# Reshaping a nanobody against a sulfur carrier protein

A leucine on one helix of the target lies within reach of all three binding loops of our starting nanobody. The target is the molybdopterin synthase sulfur carrier subunit from Pseudomonadota, or possibly one domain of it. Every structure and change in binding described here comes from computer prediction, with nothing measured at the bench.

Target sequence: MAKVVFTSGFARRYTGGVREFEVEAKNLRGVLKAMDALFPGLGAHLEEETTVAINGEYHETGYFQPVPPGAEVFFIPRIEGG

Starting nanobody: QVQLQESGGGLVQAGGSLRLSCTYSGQLSNTLVLGWFRQAPGKERETVATILVDSGSAQYADAVKGRFTISRDNAKDTVYLEMNSLKPEDTAVYYCASIDRYRISADPSNWGQGTQVTVSS

This is the structural model for those sequences.
Amino acid sequence: MAKVVFTSGFARRYTGGVREFEVEAKNLRGVLKAMDALFPGLGAHLEEETTVAINGEYHETGYFQPVPPGAEVFFIPRIEGG
Amino acid sequence: QVQLQESGGGLVQAGGSLRLSCTYSGQLSNTLVLGWFRQAPGKERETVATILVDSGSAQYADAVKGRFTISRDNAKDTVYLEMNSLKPEDTAVYYCASIDRYRISADPSNWGQGTQVTVSS
């Protein structure tokens, strides 16, 4: 299980204000698919409008970036995509 | 466990309307969203619309935005999908489903049996 976290502003726009989610996924693609199942279209917004920090390390990598069990996955709006 | 049952599907001409209903039983204490999903033949299941149990905030797939409305009547333990301006592309089996707040994944936690919606041209 991973803890997925959004900023307050992103959550107000896309998740009804809910900032934190307990997600069962092994990699970033699994996280994006889970978010898209929960909030349709959210996966695309995450890809296009955010960067990701996994356990405090920023990643520019694609969908296969591993998400270890217990990881914190923080999606941060890009300046021009936010 | 939340148990879900859909009704209201059928055959309708393009441009027509249908309202799907989903009755649920059991406690929603662990439930983050109730939603409608659909699966057309040969395609992957997709989320159509979800509603947060606690706040009532709704989200929609782009393909249905402006045409479909999800709503909830807590007194009747029922979730609805009002479908207007239907297109042949909306033809699918529609499922009511719930996603638990503790185990979010690409697959919903509980599913109904599904109801067929067929939109003829």

Residues are numbered sequentially along each chain, without an antibody numbering scheme. That leucine is target Leu38, and it meets binder Leu32 and Val33 in CDR1, Thr50 in CDR2, and Ile99 and Ile104 in CDR3. To one side, CDR3 runs along the target strand from Phe21 to Glu24. To the other, CDR2 covers loop residues around target Phe39.

Each mutant carries one swap in the binder and is compared with the parent, the best design so far.

## Ala106Trp

If Ala106Trp were made, would binding suffer? Yes, predicted binding suffers badly. Ala106 in CDR3 rests against Lys33 on the target helix, while the tryptophan mutant cannot be placed with confidence. A large double ring probably needs more room than this spot offers.

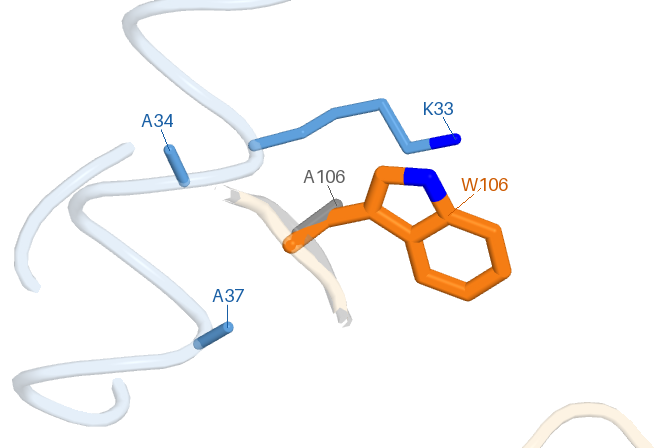
Ala106Trp near target Lys33, Ala34 and Ala37, with the old side chain gray, the new one orange and target residues blue. In every panel, a dashed line is a polar contact in that particular model; the description keeps to bonds found in a majority of the models.

## Ile104Glu

Does Ile104Glu help or harm? It harms predicted binding severely. Ile104 in CDR3 nestles against target Phe21, Glu22, Val23 and Leu38, and its backbone hydrogen-bonds to the backbone of Glu22 and Glu24. No reliable pose emerges with glutamate, whose charge likely suits neither the greasy patch nor its acidic neighbors.

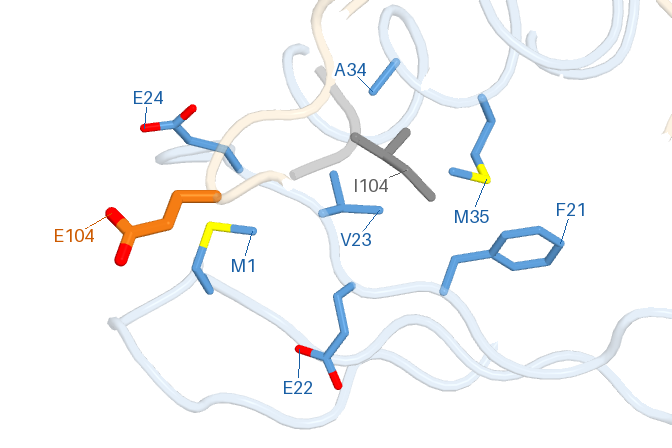
Ile104Glu overlaid on the parent's pose, with target residues including Phe21, Glu22, Val23 and Glu24.

## Leu52Ile

How does Leu52Ile rate as a modification? Harmful, the prediction says. Leu52 in CDR2 lies over target Gly16, Val18 and Phe39, and with isoleucine the binding position becomes uncertain. Both side chains are hydrophobic, but isoleucine branches closer to the backbone, so shape may matter here.

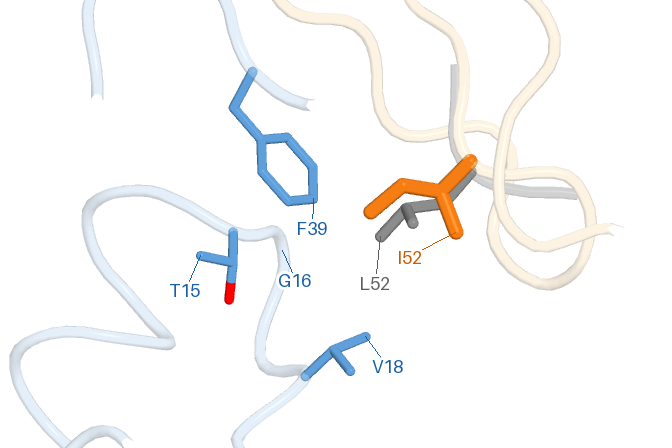
Leu52Ile beside target Thr15, Gly16, Val18 and Phe39.

## Leu52Arg

Does the Leu52Arg mutant hold the target as well as its parent? No, it is predicted to hold less well. Leucine's fit against target Gly16, Val18 and Phe39 gives way to an unresolved pose. None of those residues offers arginine an opposite charge, which may explain the poor trade.

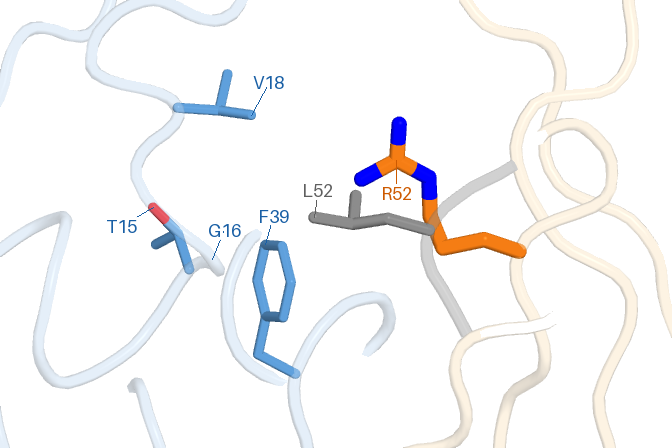
Leu52Arg beside target Thr15, Gly16, Val18 and Phe39.

## Ile104Leu

Should Ile104Leu be avoided? Yes, computed binding drops sharply. Isoleucine sits between the target strand and Leu38, yet its isomer yields no trustworthy complex. Hydrophobicity alone seems insufficient. Isoleucine's branching favors an extended backbone and may support the pairing with target Glu22 and Glu24.

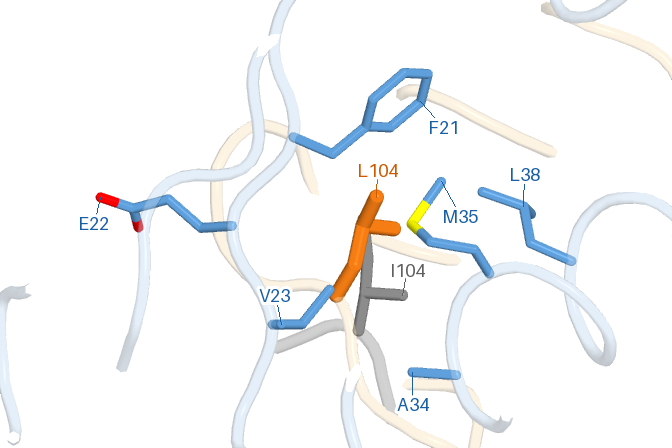
Ile104Leu among target residues including Phe21, Val23 and Leu38.

## Ser105Arg

How would binding shift with Ser105Arg? It is predicted to strengthen. Ser105 in CDR3 only grazes target Glu24, Ala34 and Ala37. Arginine lies along Glu24 and forms a salt bridge with it, a plausible source of the gain in this parent. The swap is carried forward.

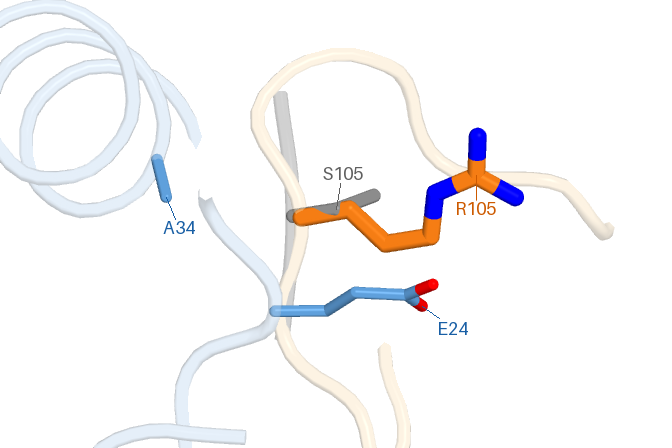
Ser105Arg near target Glu24 and Ala34.

## Ala106Phe

Would Ala106Phe cost any binding? Yes, a great deal in the prediction. Phenylalanine touches target Lys33 just as alanine does, so the contacts alone do not explain the loss. Together with the tryptophan result, it suggests that bulky rings fit poorly against this helix.

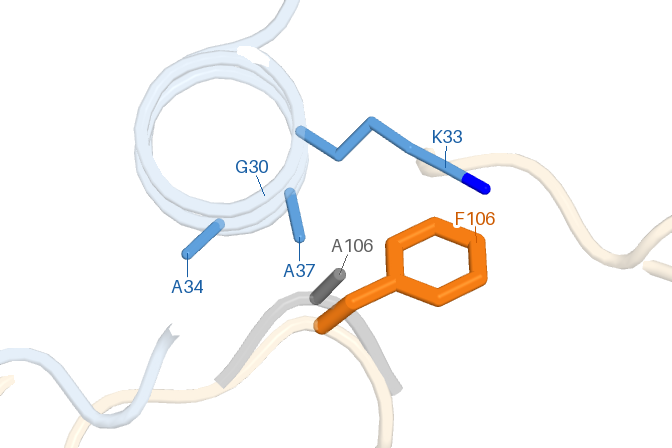
Ala106Phe near target Gly30, Lys33, Ala34 and Ala37.

## Tyr102Ile

Put plainly, is Tyr102Ile a help or a harm? A major harm to predicted binding. Tyr102 in CDR3 merely brushes target Met1 and Glu22, yet the isoleucine mutant has no dependable pose. Such light contact cannot account for the result, and the tyrosine may instead help shape its own loop.

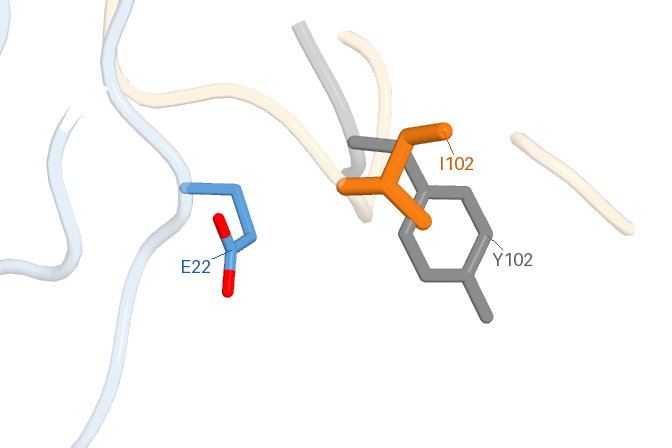
Tyr102Ile overlaid on the parent's pose, near target Glu22.

## Val33Leu

What rating does Val33Leu earn? Very harmful, as modelled. Binder Val33 in CDR1 presses against target Leu38, and with leucine the complex is no longer clearly defined. The longer side chain may crowd an already close fit.

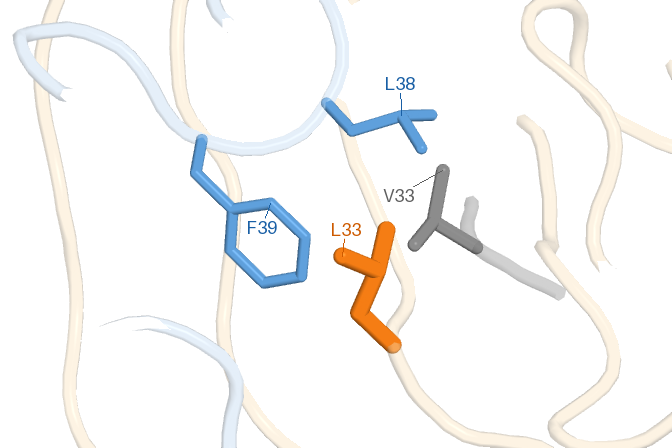
Val33Leu beside target Leu38 and Phe39.

## Arg105Leu

Does the Arg105Leu mutant keep its grip? No, its predicted hold is far weaker. Arginine pairs with target Glu24, whereas leucine cannot form a salt bridge and gives no convincing pose. Placing a sizable greasy group next to that acid may be a penalty in itself.

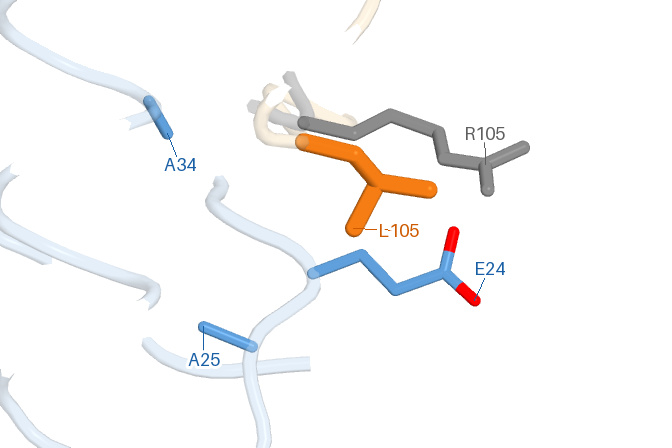
Arg105Leu overlaid on the parent's pose, near target Glu24, Ala25 and Ala34.

## Gln59Trp

Is Gln59Trp a swap to avoid? No, it boosts predicted binding. In this parent, Gln59 in CDR2 leans on target Phe39. Tryptophan keeps that contact, spreads across Tyr14, Thr15 and Gly16, and hydrogen-bonds to the backbone of Tyr14. A broad ring with a hydrogen-bond donor appears well suited to this surface.

Binder Phe37 loses touch with target Ala37, and binder Leu52 with target Gly16, but the balance seems favorable. Trp59 joins Arg105 in the new parent.

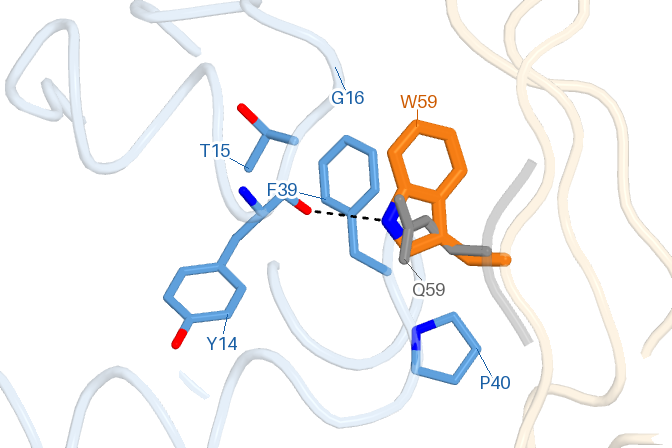
Gln59Trp beside target Tyr14, Thr15, Gly16, Phe39 and Pro40.

## Ile104Arg

Which way would Ile104Arg move binding? It is expected to weaken it greatly. Isoleucine's packing and backbone pairing are replaced by a complex too uncertain to interpret. Although target Glu22 and Glu24 are close, this side chain also faces Phe21, Val23 and Leu38, which probably favor a compact nonpolar partner.

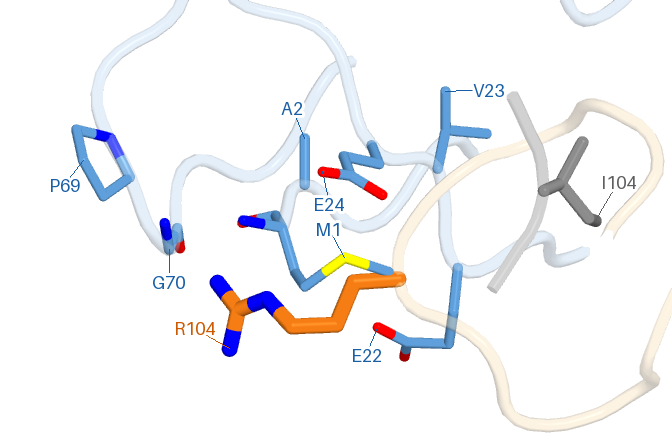
Ile104Arg overlaid on the parent's pose, with target residues including Glu22, Val23 and Glu24.

## Ile99Trp

If the binder took on Ile99Trp, would binding suffer? No, it is predicted to improve. Both residues at this CDR3 position contact target Leu38, and binder Leu32 lets go of Leu38 once the tryptophan arrives. The ring may cover the leucine more fully, though no new partner explains the gain. Trp99 stays in the parent from here.

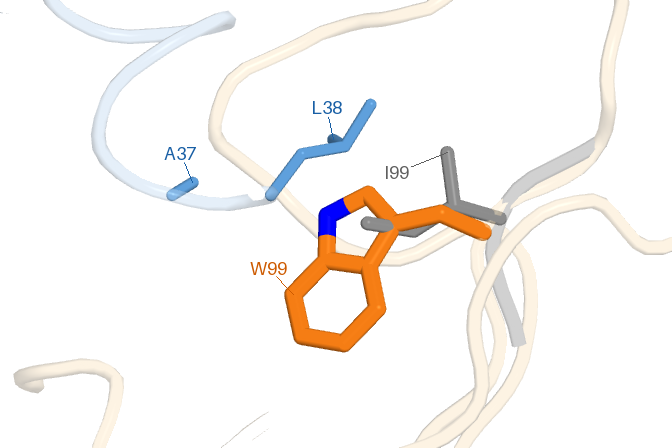
Ile99Trp beside target Ala37 and Leu38.

## Arg105Thr

Does Arg105Thr help or hurt? Neither, really, according to the prediction. Threonine gives up the salt bridge and only skims target Glu24, Ala34 and Leu38, while binder Trp99 gains contact with target Ala37. This parent apparently tolerates a small polar residue here. With no clear gain, Arg105 stays.

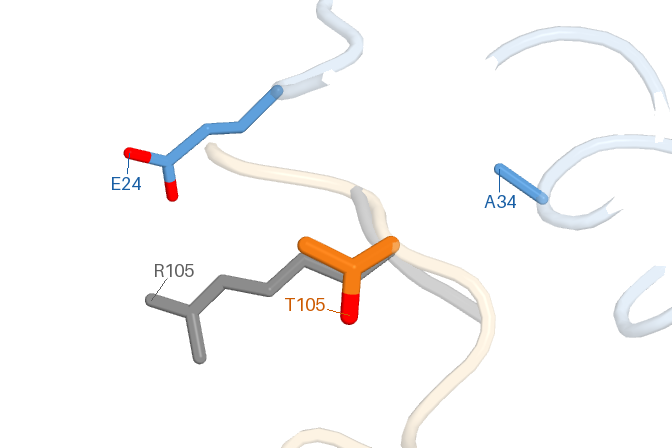
Arg105Thr near target Glu24 and Ala34.

## Arg105Tyr

How should we rate Arg105Tyr? Strongly harmful to modelled binding. Tyrosine still lies against target Glu24, but without a salt bridge. Binder Trp99 newly reaches target Ala37, and binder Ala106 reaches target Ala34, so added contacts are no guarantee of improvement. Since threonine manages without the bridge, uncharged bulk is the likelier problem.

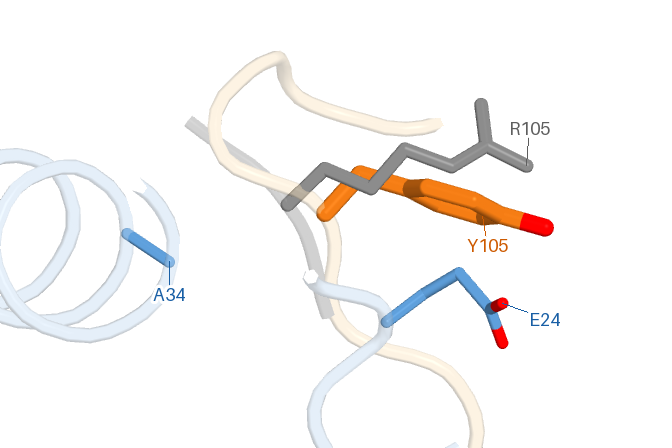
Arg105Tyr near target Glu24 and Ala34.

## Leu52Gly

Does the Leu52Gly mutant hang on as well as before? No, it is predicted to hold far less well, and its placement is unreliable. Glycine has no side chain to cover target Gly16, Val18 and Phe39, and it may also loosen CDR2. All three replacements suggest that leucine's particular size and shape suit this patch.

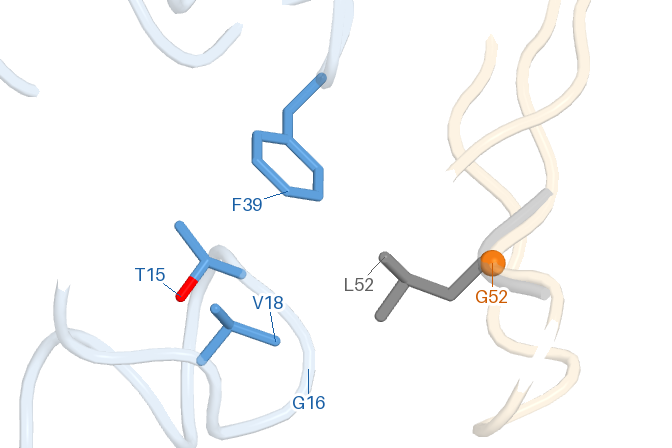
Leu52Gly overlaid on the parent's pose, near target Thr15, Gly16, Val18 and Phe39.

## Ile104Pro

Should we steer clear of Ile104Pro? Yes, predicted binding falls steeply, and no credible pose remains. Isoleucine pairs through its backbone with target Glu22 and Glu24. Proline lacks a backbone NH and restricts the chain, so it probably disrupts that pairing along with the fit against Val23 and Leu38.

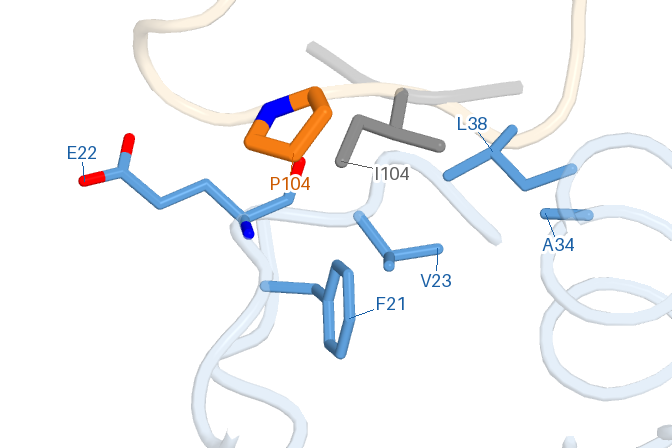
Ile104Pro overlaid on the parent's pose, near target Phe21, Glu22, Val23, Ala34 and Leu38.

## Arg105Ser

What would Arg105Ser, a return to the starting residue, do to binding? Predicted binding hardly shifts. Serine loses the salt bridge and makes only glancing contact with target Glu24, Ala34 and Leu38. Binder Trp99 picks up target Ala37, while binder Ile104 loses side-by-side packing with target Glu22.

Arginine outdid serine earlier, so its advantage seems to depend on the background, perhaps fading once both tryptophans are present. The parent keeps Arg105.

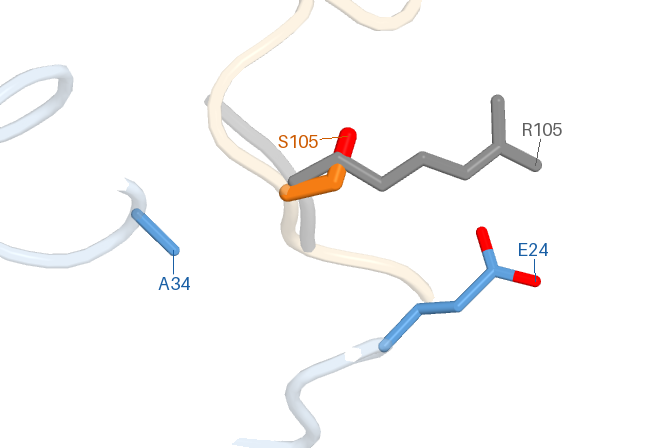
Arg105Ser near target Glu24 and Ala34.

## Arg105Glu

Would binding suffer under Arg105Glu? Yes, the prediction is weaker. Glutamate still contacts target Glu24, but like charges now stand where the salt bridge was. Binder Trp99 again gains target Ala37, and binder Ile104 loses its packing with target Glu22. Those shifts also occur with serine, which points to repulsion as the likely cost.

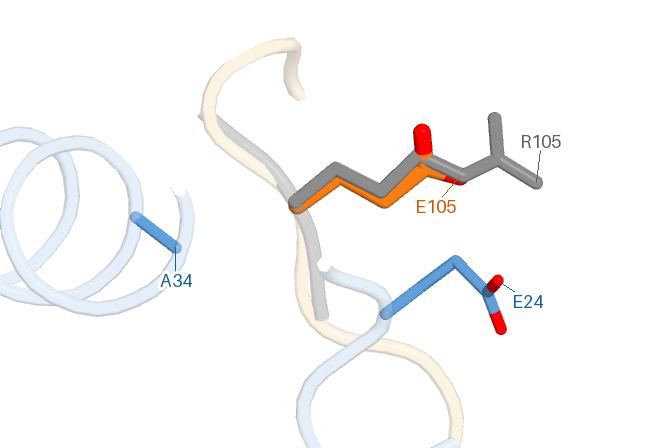
Arg105Glu near target Glu24 and Ala34.

## The resulting design

The best design combines Gln59Trp/Ile99Trp/Ser105Arg. It is predicted to bind far better than the starting nanobody, with a confidently modelled interface.

Final nanobody: QVQLQESGGGLVQAGGSLRLSCTYSGQLSNTLVLGWFRQAPGKERETVATILVDSGSAWYADAVKGRFTISRDNAKDTVYLEMNSLKPEDTAVYYCASWDRYRIRADPSNWGQGTQVTVSS

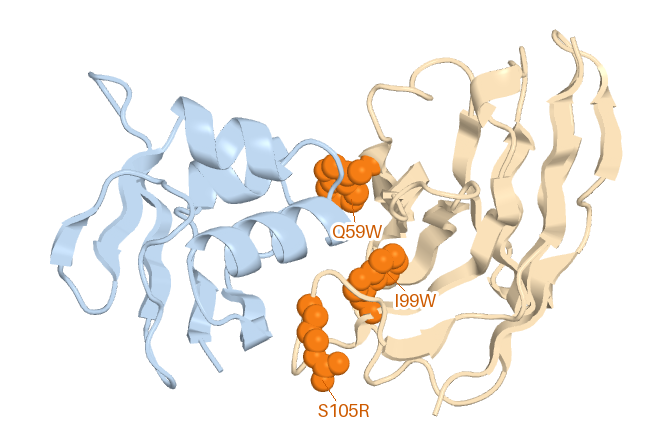
The whole final complex, with the target pale blue, the binder pale orange and the side chains that differ from the start as orange spheres.

## What this target wants from a binder

The predictions favor close hydrophobic cover of target Leu38, supplied by binder Val33, Trp99 and Ile104. Size matters differently at each position: tryptophan improves on isoleucine at 99, while even leucine fares poorly at 33. Binder Thr47 and Thr50, never varied, add hydrogen bonds to the backbone of target Ala37 and Leu38.

Along the target strand, the predictions favor isoleucine at binder position 104, where it combines nonpolar packing with backbone pairing. Leucine, proline and either charge all do much worse. Target Glu24 forms salt bridges with binder Arg103 and Arg105, although serine or threonine serves about as well at 105 in the final background. Leucine, tyrosine and glutamate are best avoided there. On either side, the modelled interface prefers to keep Tyr102 and a small Ala106, with no large ring against the target's Lys33.

Around target Phe39, the predictions favor leucine at binder position 52 over isoleucine, arginine or glycine. At position 59 they favor tryptophan, which spans the surface from target Tyr14 to Pro40 and hydrogen-bonds to the Tyr14 backbone.